The starting design was a 64-residue minibinder that laid two helices against a largely acidic surface of its target, a Knr4/Smi1-like domain-containing protein from Micrococcaceae. All structures and effects on binding came from computer modelling rather than measurement.

Target sequence: MSDMFVEKFRGLVPLYLEEPWQEADGITWADLDSVFTELKVTVPLALREFLHALGNCEDLMEAYYYFWDPEELEIQDGYLLFLEDEDEAYTWGMLADQSDVPDPIVWRRNNATGEWINEEGTFSEFVFDMLDWVFNEELGDED

Starting design: PPPGSPAWEKSLKILRHMMGRARRRIAFLEALGGNRTPEQERRLAKSRARLANAEARYEAVLAQ

Co-folded model of the target and the binder:
């Protein structure tokens, strides 16, 4: 099957970490399929490809927020949850009934109030924007 | 990358950033004490392992 996002995600390793992408940075399709079958969850294409490309790349998976490992994915409040901040004040998800949309919109939950806010970007857009911000704004201006 | 090069220094900066984030995560989870859920216990163990790995990588980069 042609991978819609995988090569773009893999490209983030040389772009931001100045190392070539390696197979050890990703999780095999067989392992992902096994985990998702065990969990009985349907995961959108963009998130599956993200985990396949970078799921073992800790420097990107935890560069700013904490992406969940495949076995941690779960549905709460009708959202498939995949990301959290360091203090568990916020959790991010995608609508579970949109899991057959290749690249769904990302939503953020305020964990204290239960309020969900539209992040106004798809999963892939959210990931690229966050990592660009981290590596070009948070870490990039040391000269 | 050669020691002292821009890429070498960026690697150390990234690792210090990762260690700092892991330490803050651990501090939050430890502050919960005996009130951690089973999921929070797993995340604490994972964060401790990731901190140890980042520290080892940091020392390895310095030892080049």
């Amino acid at each position: 099957m042609s991978d819609m996002f995988v090569e773009k995600f893999r490209g983030l390793v040389p772009l931001y970490l100045e190392e070539p992408w390696q197979e050890a940075d990703g999780i095999t399709w067989a392992d992902l399929d096994s985990v998702f079958t065990e969990l009985k969850v349907t995961v959108p294409l963009a998130l599956r490809e993200f985990l396949h490309a970078l799921g073992n790349c800790e420097d990107l998976m935890e560069a700013y927020y904490y992406f969940w490992d495949p076995e941690e994915l779960e549905i709460q409040d009708g959202y498939l949850l995949f990301l959290e901040d360091e203090d568990e004040a916020y959790t991010w998800g995608m609508l579970a009934d949109q899991s057959d949309v290749p690249d769904p919109i990302v939503w953020r939950r305020n964990n204290a109030t239960g309020e969900w806010i539209n992040e106004e970007g798809t999963f892939s857009e959210f990931v690229f924007d966050m990592l660009d911000w981290v590596f070009n704004e948070e870490l990039g201006d040391e000269d | 990358p050669p020691p002292g090069s821009p890429a070498w220094e960026k690697s150390l900066k990234i690792l210090r950033h990762m260690m700092g984030r892991a330490r803050r995560r651990i501090a939050f989870l430890e502050a919960l004490g005996g009130n951690r859920t089973p999921e929070q216990e797993r995340r604490l163990a994972k964060s401790r392992a990731r901190l140890a790995n980042a520290e080892a990588r940091y020392e390895a980069v310095l030892a080049q």

On the binder's first helix, Lys10 paired with target Glu18, while Lys13, Ile14, His17 and Met18 covered a patch that included target Leu17, Ala63, Phe135 and Leu139. Farther along, Arg21, Arg24, Arg25 and Phe28 met the region around target Tyr66 and the acidic stretch from Glu84 to Glu88. The second helix bound mostly through charge, with Arg42, Arg43, Lys46, Arg50 and Arg57 all forming salt bridges to target carboxylates.

## Ile14 to methionine

Methionine was put in place of the binder's Ile14, and the predicted outcome was a decline in binding. Isoleucine had rested against target Leu17 and Phe135, whereas the mutant could not be placed reliably on the target. A longer, more flexible side chain may have fitted this hydrophobic patch less well.

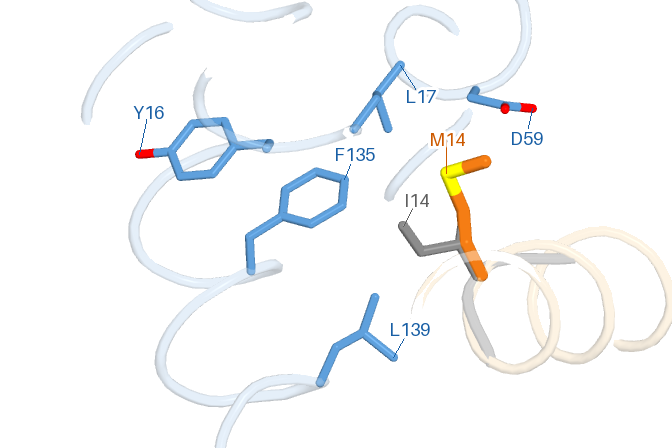
Methionine (orange) in place of Ile14 (gray), overlaid on the earlier pose, with target residues including Leu17 and Phe135 in blue. Throughout, dashed lines are the polar contacts of just the one model drawn; the text follows the consensus of the predictions, so the two can differ.

## Lys46 to tyrosine

Tyrosine in place of the binder's Lys46 had an unfavorable computed effect on binding. From the second helix, the lysine had formed salt bridges with target Asp69 and Glu72. No dependable pose emerged for the mutant, plausibly because a neutral aromatic ring could not stand in for a positive charge between carboxylates.

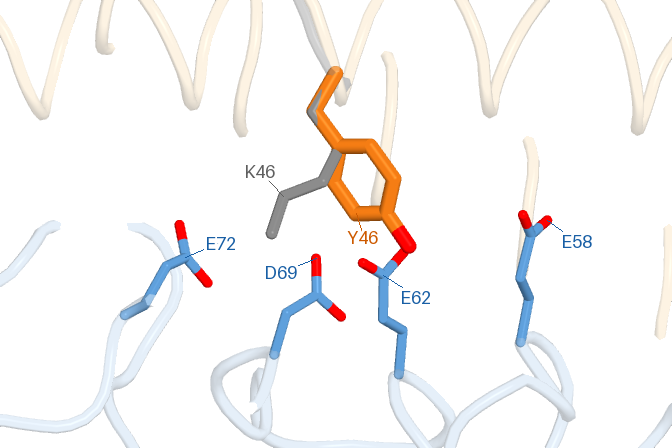
Tyrosine in place of Lys46, overlaid on the earlier pose near target Asp69 and Glu72.

## Arg25 to valine

The mutant with valine in place of Arg25 was modelled as a compromised binder. This first-helix arginine had lain against target Tyr66 and Glu86, paired with Glu84 and Glu88, and hydrogen-bonded to the backbone of Asp85. Valine has neither the reach nor the charge for that work, which may explain why the mutant's placement was uncertain.

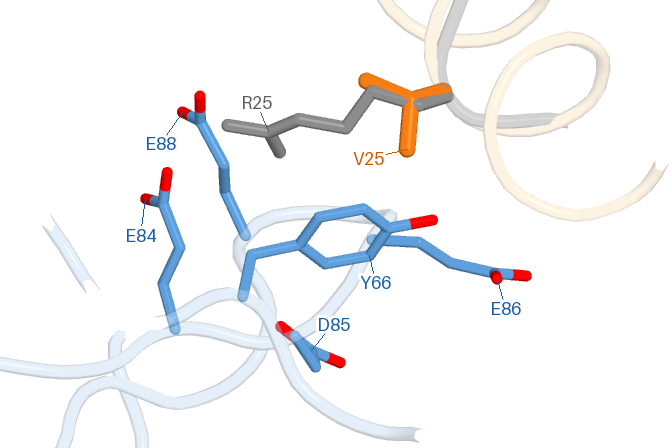
Valine in place of Arg25, overlaid on the earlier pose near target Tyr66, Glu84 and Glu88.

## Arg43 to leucine

Leucine was introduced in place of the binder's Arg43, with essentially no change in predicted binding. The arginine had touched target Trp68 and formed salt bridges with Glu84 and Glu88. Leucine instead lay against target Asp69 and Glu72 in a shifted pose. On the first helix, binder Ile14 gained contact with target Ala63 and Leu139, while binder Lys10 lost its salt bridge to target Glu18. Such gains and losses may have cancelled, and the mutation was not kept.

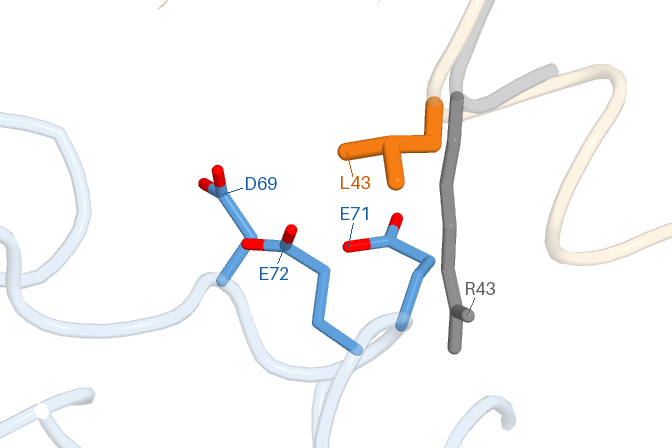
Leucine in place of Arg43, with the earlier binder overlaid on the new pose near target Asp69 and Glu72.

## Arg21 to alanine

The predicted effect of alanine in place of the binder's Arg21 was unfavorable. From the first helix, arginine had hydrogen-bonded to the backbone of target Glu62 and Tyr64, leaned on Ala63, Tyr64 and Tyr66, and paired with Glu86. The mutant had no trustworthy pose, perhaps because a methyl group left too much of this site empty. The starting design remained the running best.

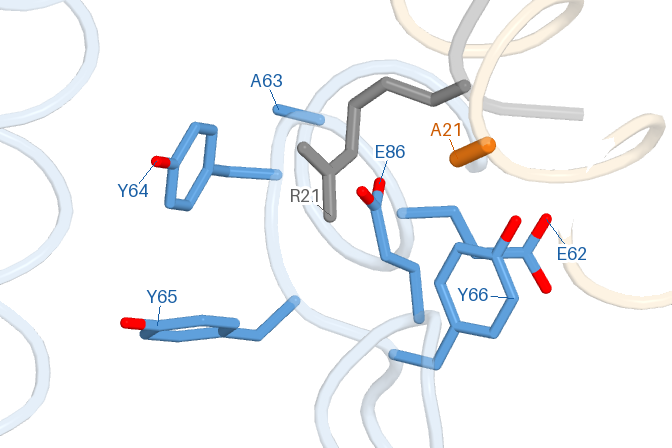
Alanine in place of Arg21, beside target Ala63, Tyr64, Tyr66 and Glu86.

## Arg21 to valine

With valine in place of Arg21, the mutant was predicted to be a greatly improved binder. Valine gave up the arginine's polar side-chain contacts but kept the backbone hydrogen bond and the packing with target Tyr66. Binder His17, Met18 and Phe28 gained contact with target Val134, Phe135 and Glu86, respectively. Binder Ile14 lost touch with target Phe135, and the salt bridges from Lys46 to target Glu72 and from Arg50 to target Glu58 also went.

Taken with the alanine result, this suggested that the site suited a compact hydrophobic group, large enough to cover the tyrosine yet small enough to let the helix settle. This mutant became the running best.

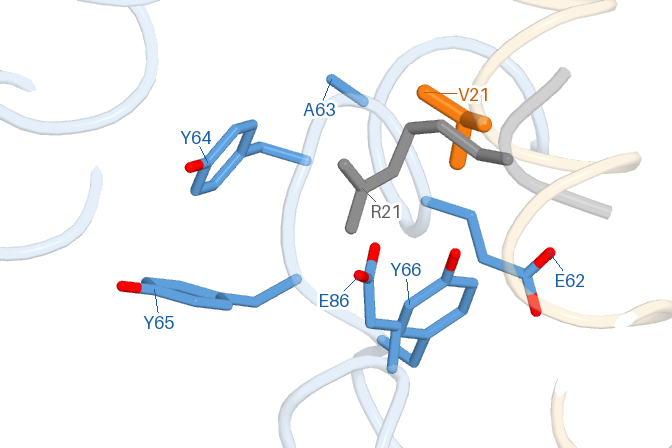
Valine in place of Arg21, beside target Ala63, Tyr64, Tyr66 and Glu86.

## Arg43 to glutamine

Glutamine was put in place of the binder's Arg43, and computed binding stayed about the same. In the running best, the arginine paired with target Glu72 and Glu84. Glutamine offered a hydrogen bond to Glu72 instead, so the charge appeared dispensable here. The mutation was not carried forward.

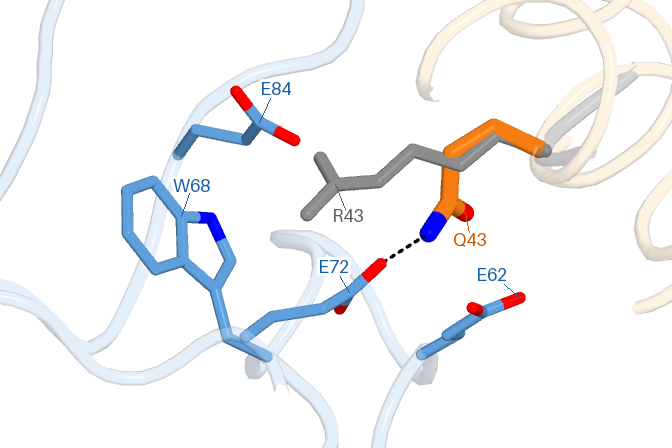
Glutamine in place of Arg43, near target Trp68, Glu72 and Glu84.

## Glu39 to proline

Proline in place of the binder's Glu39 had no appreciable effect on modelled binding. The glutamate, early in the second helix, had sat close to the like charge of target Glu72. Proline made no lasting contact, and binder Arg25 gained a salt bridge to target Glu88. These seemingly helpful changes did not explain the flat result, and the running best stood.

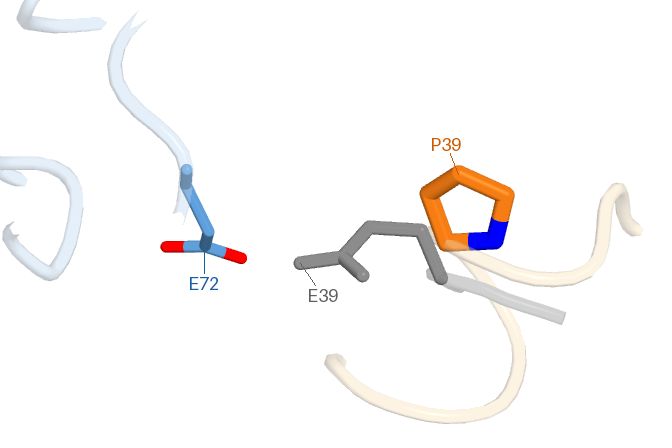
Proline in place of Glu39, near target Glu72.

## Lys46 to asparagine

The mutant carrying asparagine in place of Lys46 was predicted to be a severely compromised binder. In the running best, the lysine bridged target Glu62 and Asp69, and without it no reliable arrangement of the complex was found. Since both a large and a small neutral residue had fared badly, this acidic cluster probably called for a long, positively charged side chain.

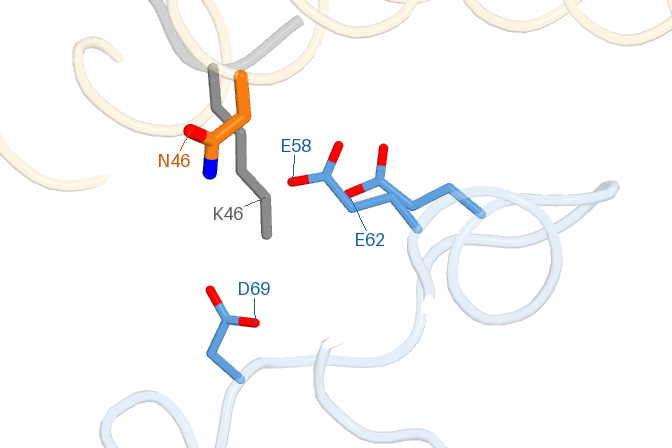
Asparagine in place of Lys46, near target Glu58, Glu62 and Asp69.

## Arg43 to alanine

Alanine was introduced in place of the binder's Arg43, leaving predicted binding much as it was. The salt bridges to target Glu72 and Glu84 disappeared, and alanine made no consistent contact. Binder Arg42 also lost its pairing with target Glu72, but binder Glu39 was no longer near that like charge, and Arg25 gained contacts with target Glu86 and Glu88. These adjustments may have offset the losses. Arginine was retained.

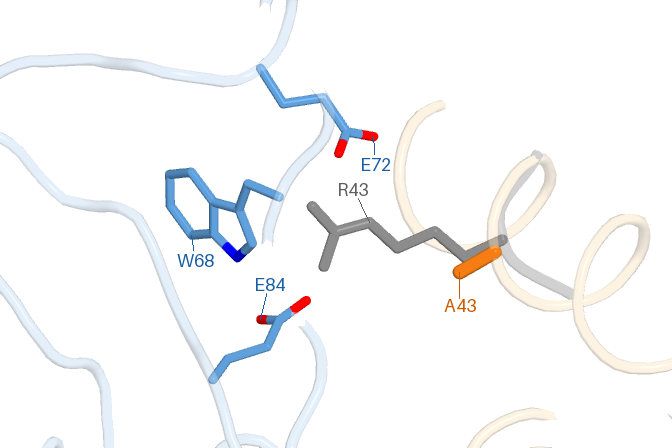
Alanine in place of Arg43, near target Trp68, Glu72 and Glu84.

## His17 to arginine

The computed effect of arginine in place of the binder's His17 was strongly unfavorable. This first-helix histidine had hydrogen-bonded to the backbone of target Ala63 while nestling against Val134 and Leu139. The mutant could not be positioned with confidence. Despite the target's overall acidity, this spot was largely nonpolar and probably ill suited to a long, charged side chain.

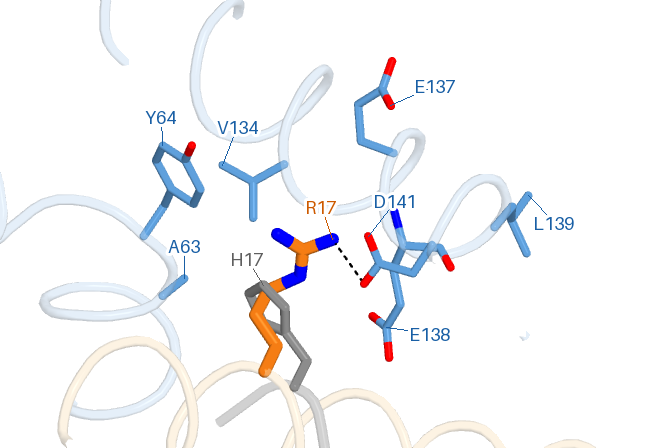
Arginine in place of His17, near target Ala63, Val134 and Leu139.

## Met18 to leucine

With leucine in place of Met18, the mutant was modelled as an improved binder. Methionine had reached from the first helix to target Asp59 and Phe135. Leucine kept only the Asp59 contact, while binder Ile14 regained target Phe135 and binder Arg50 lost a hydrogen bond to the backbone of target Glu62. The shorter side chain may have let the neighboring isoleucine pack better. The new running best carried both Val21 and Leu18.

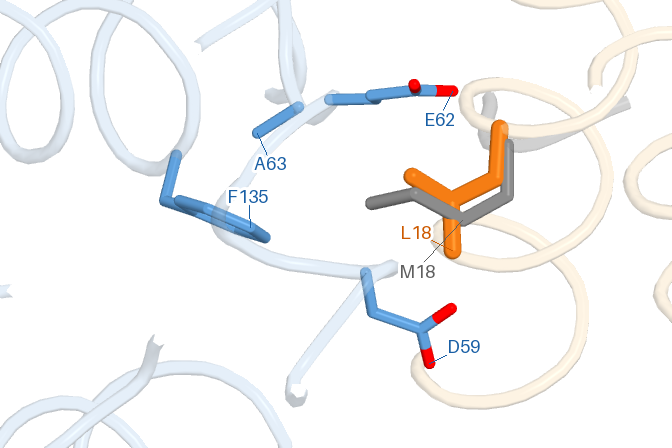
Leucine in place of Met18, near target Asp59 and Phe135.

## Arg43 to glutamine, with Leu18

Glutamine was again put in place of the binder's Arg43, now alongside Leu18, and the predicted outcome was no real change. As before, a hydrogen bond to target Glu72 replaced salt bridges to Glu72 and Glu84, supporting the view that this position was tolerant. The mutation was set aside.

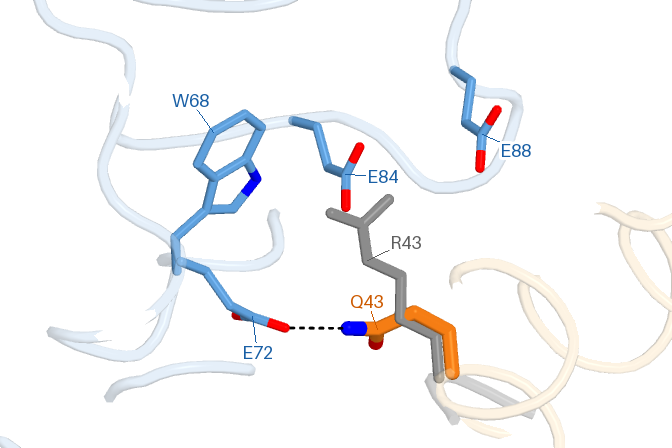
Glutamine in place of Arg43, near target Glu72, Glu84 and Glu88.

## Arg42 to glutamate

Glutamate in place of the binder's Arg42 had an unfavorable effect on predicted binding. The second-helix arginine had paired with target Asp69 and Glu72. Glutamate found no stable partner, and binder Lys46 lost its salt bridge to target Glu62. Reversing the charge likely turned attraction into repulsion, and the mutation was dropped.

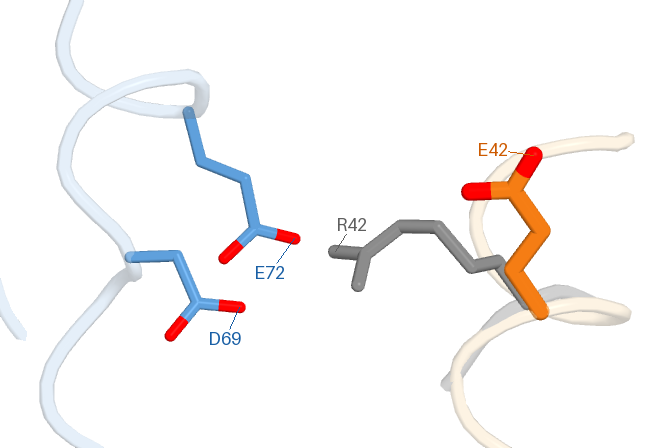
Glutamate in place of Arg42, near target Asp69 and Glu72.

## Phe28 to arginine

The mutant with arginine in place of Phe28 was computed to be a far weaker binder. Late in the first helix, the phenyl ring had lain across the target loop of Glu86, Asp87 and Glu88. Arginine might seem a natural partner for those residues, yet it yielded no convincing pose. The loop may have served mainly as a packing surface that suited a flat ring.

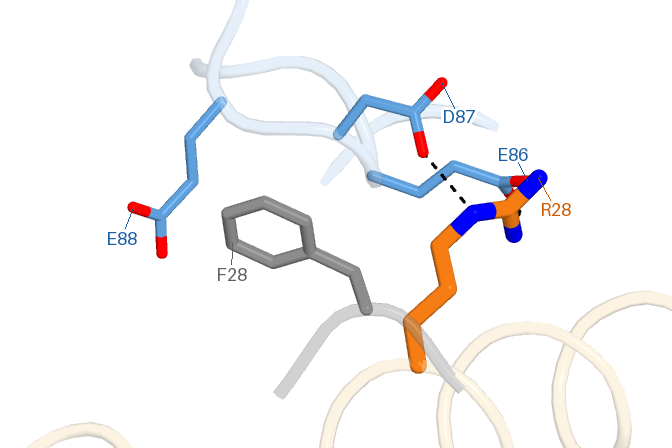
Arginine in place of Phe28, beside target Glu86, Asp87 and Glu88.

## Ile14 to glutamine

Glutamine was introduced in place of the binder's Ile14, and modelled binding declined. Packing against target Leu17 and Phe135 gave way to a hydrogen bond with the backbone of target Tyr16. Methionine had also fallen short, so isoleucine's branched shape probably mattered along with its hydrophobicity.

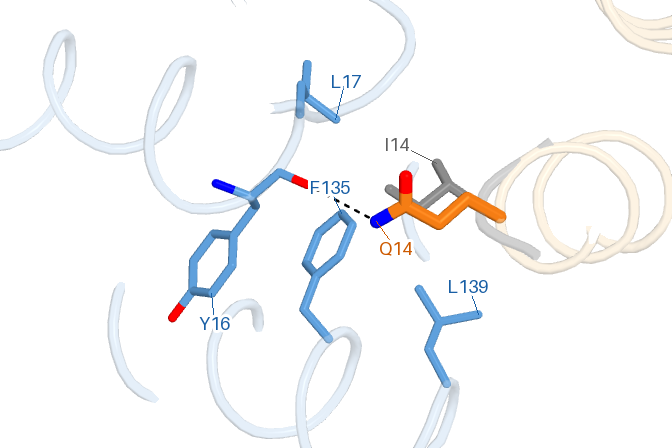
Glutamine in place of Ile14, near target Tyr16, Leu17 and Phe135.

## Ala54 to leucine

The predicted effect of leucine in place of the binder's Ala54 was favorable. This second-helix alanine had made no persistent contact, and leucine only grazed target Asp59. Meanwhile, binder Ile14 lost contact with target Leu17, and binder Lys46 lost its salt bridge to target Glu62. The contacts did not account for the gain. The mutant became the running best.

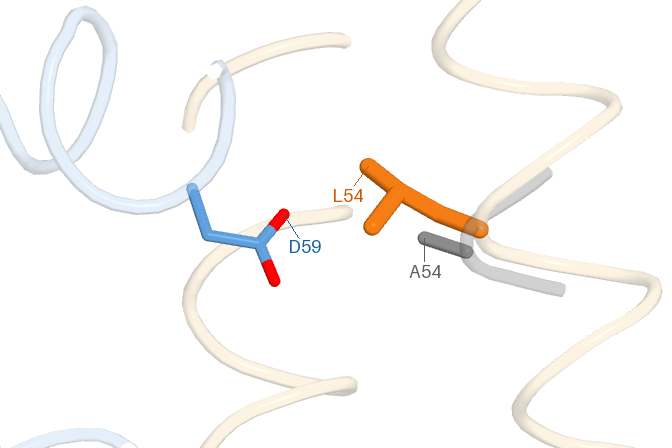
Leucine in place of Ala54, near target Asp59.

## The best design and what the target favored

The best design overall combined valine in place of Arg21, leucine in place of Met18 and leucine in place of Ala54. It had a confidently modelled interface and was predicted to bind far better than the start.

Final design: PPPGSPAWEKSLKILRHLMGVARRRIAFLEALGGNRTPEQERRLAKSRARLANLEARYEAVLAQ

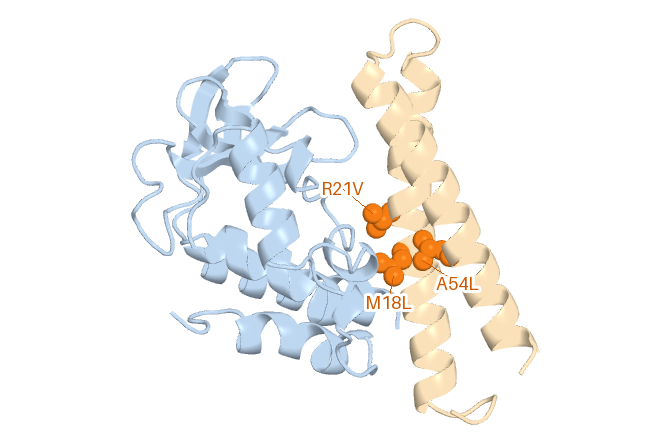
The whole final complex, with the target in pale blue, the binder in pale orange, and binder Leu18, Val21 and Leu54 as orange spheres.

On the binder's first helix, the predictions favored closely fitting, mostly nonpolar side chains: isoleucine at 14 against target Phe135, histidine at 17 by target Ala63, Val134 and Leu139, leucine at 18 against target Asp59, and phenylalanine at 28 on the acidic loop. The largest gain came from valine at 21, which in the final design lay against target Ala63, Tyr64 and Tyr66.

Positive charge was favored at particular sites, with binder Arg25 facing target Glu84, Arg42 facing target Glu72, and Lys46 facing target Asp69. Leucine was preferred to alanine at 54 for reasons that remained unclear, and positions 39 and 43 tolerated the replacements tried. The predictions argued against neutral residues at 25 or 46, an acid at 42, flexible or polar replacements at 14, and a side chain as small as alanine at 21. They also argued against choosing arginine simply because the target was acidic, since at 17, 21 and 28 a well-fitting uncharged side chain was expected to bind far better.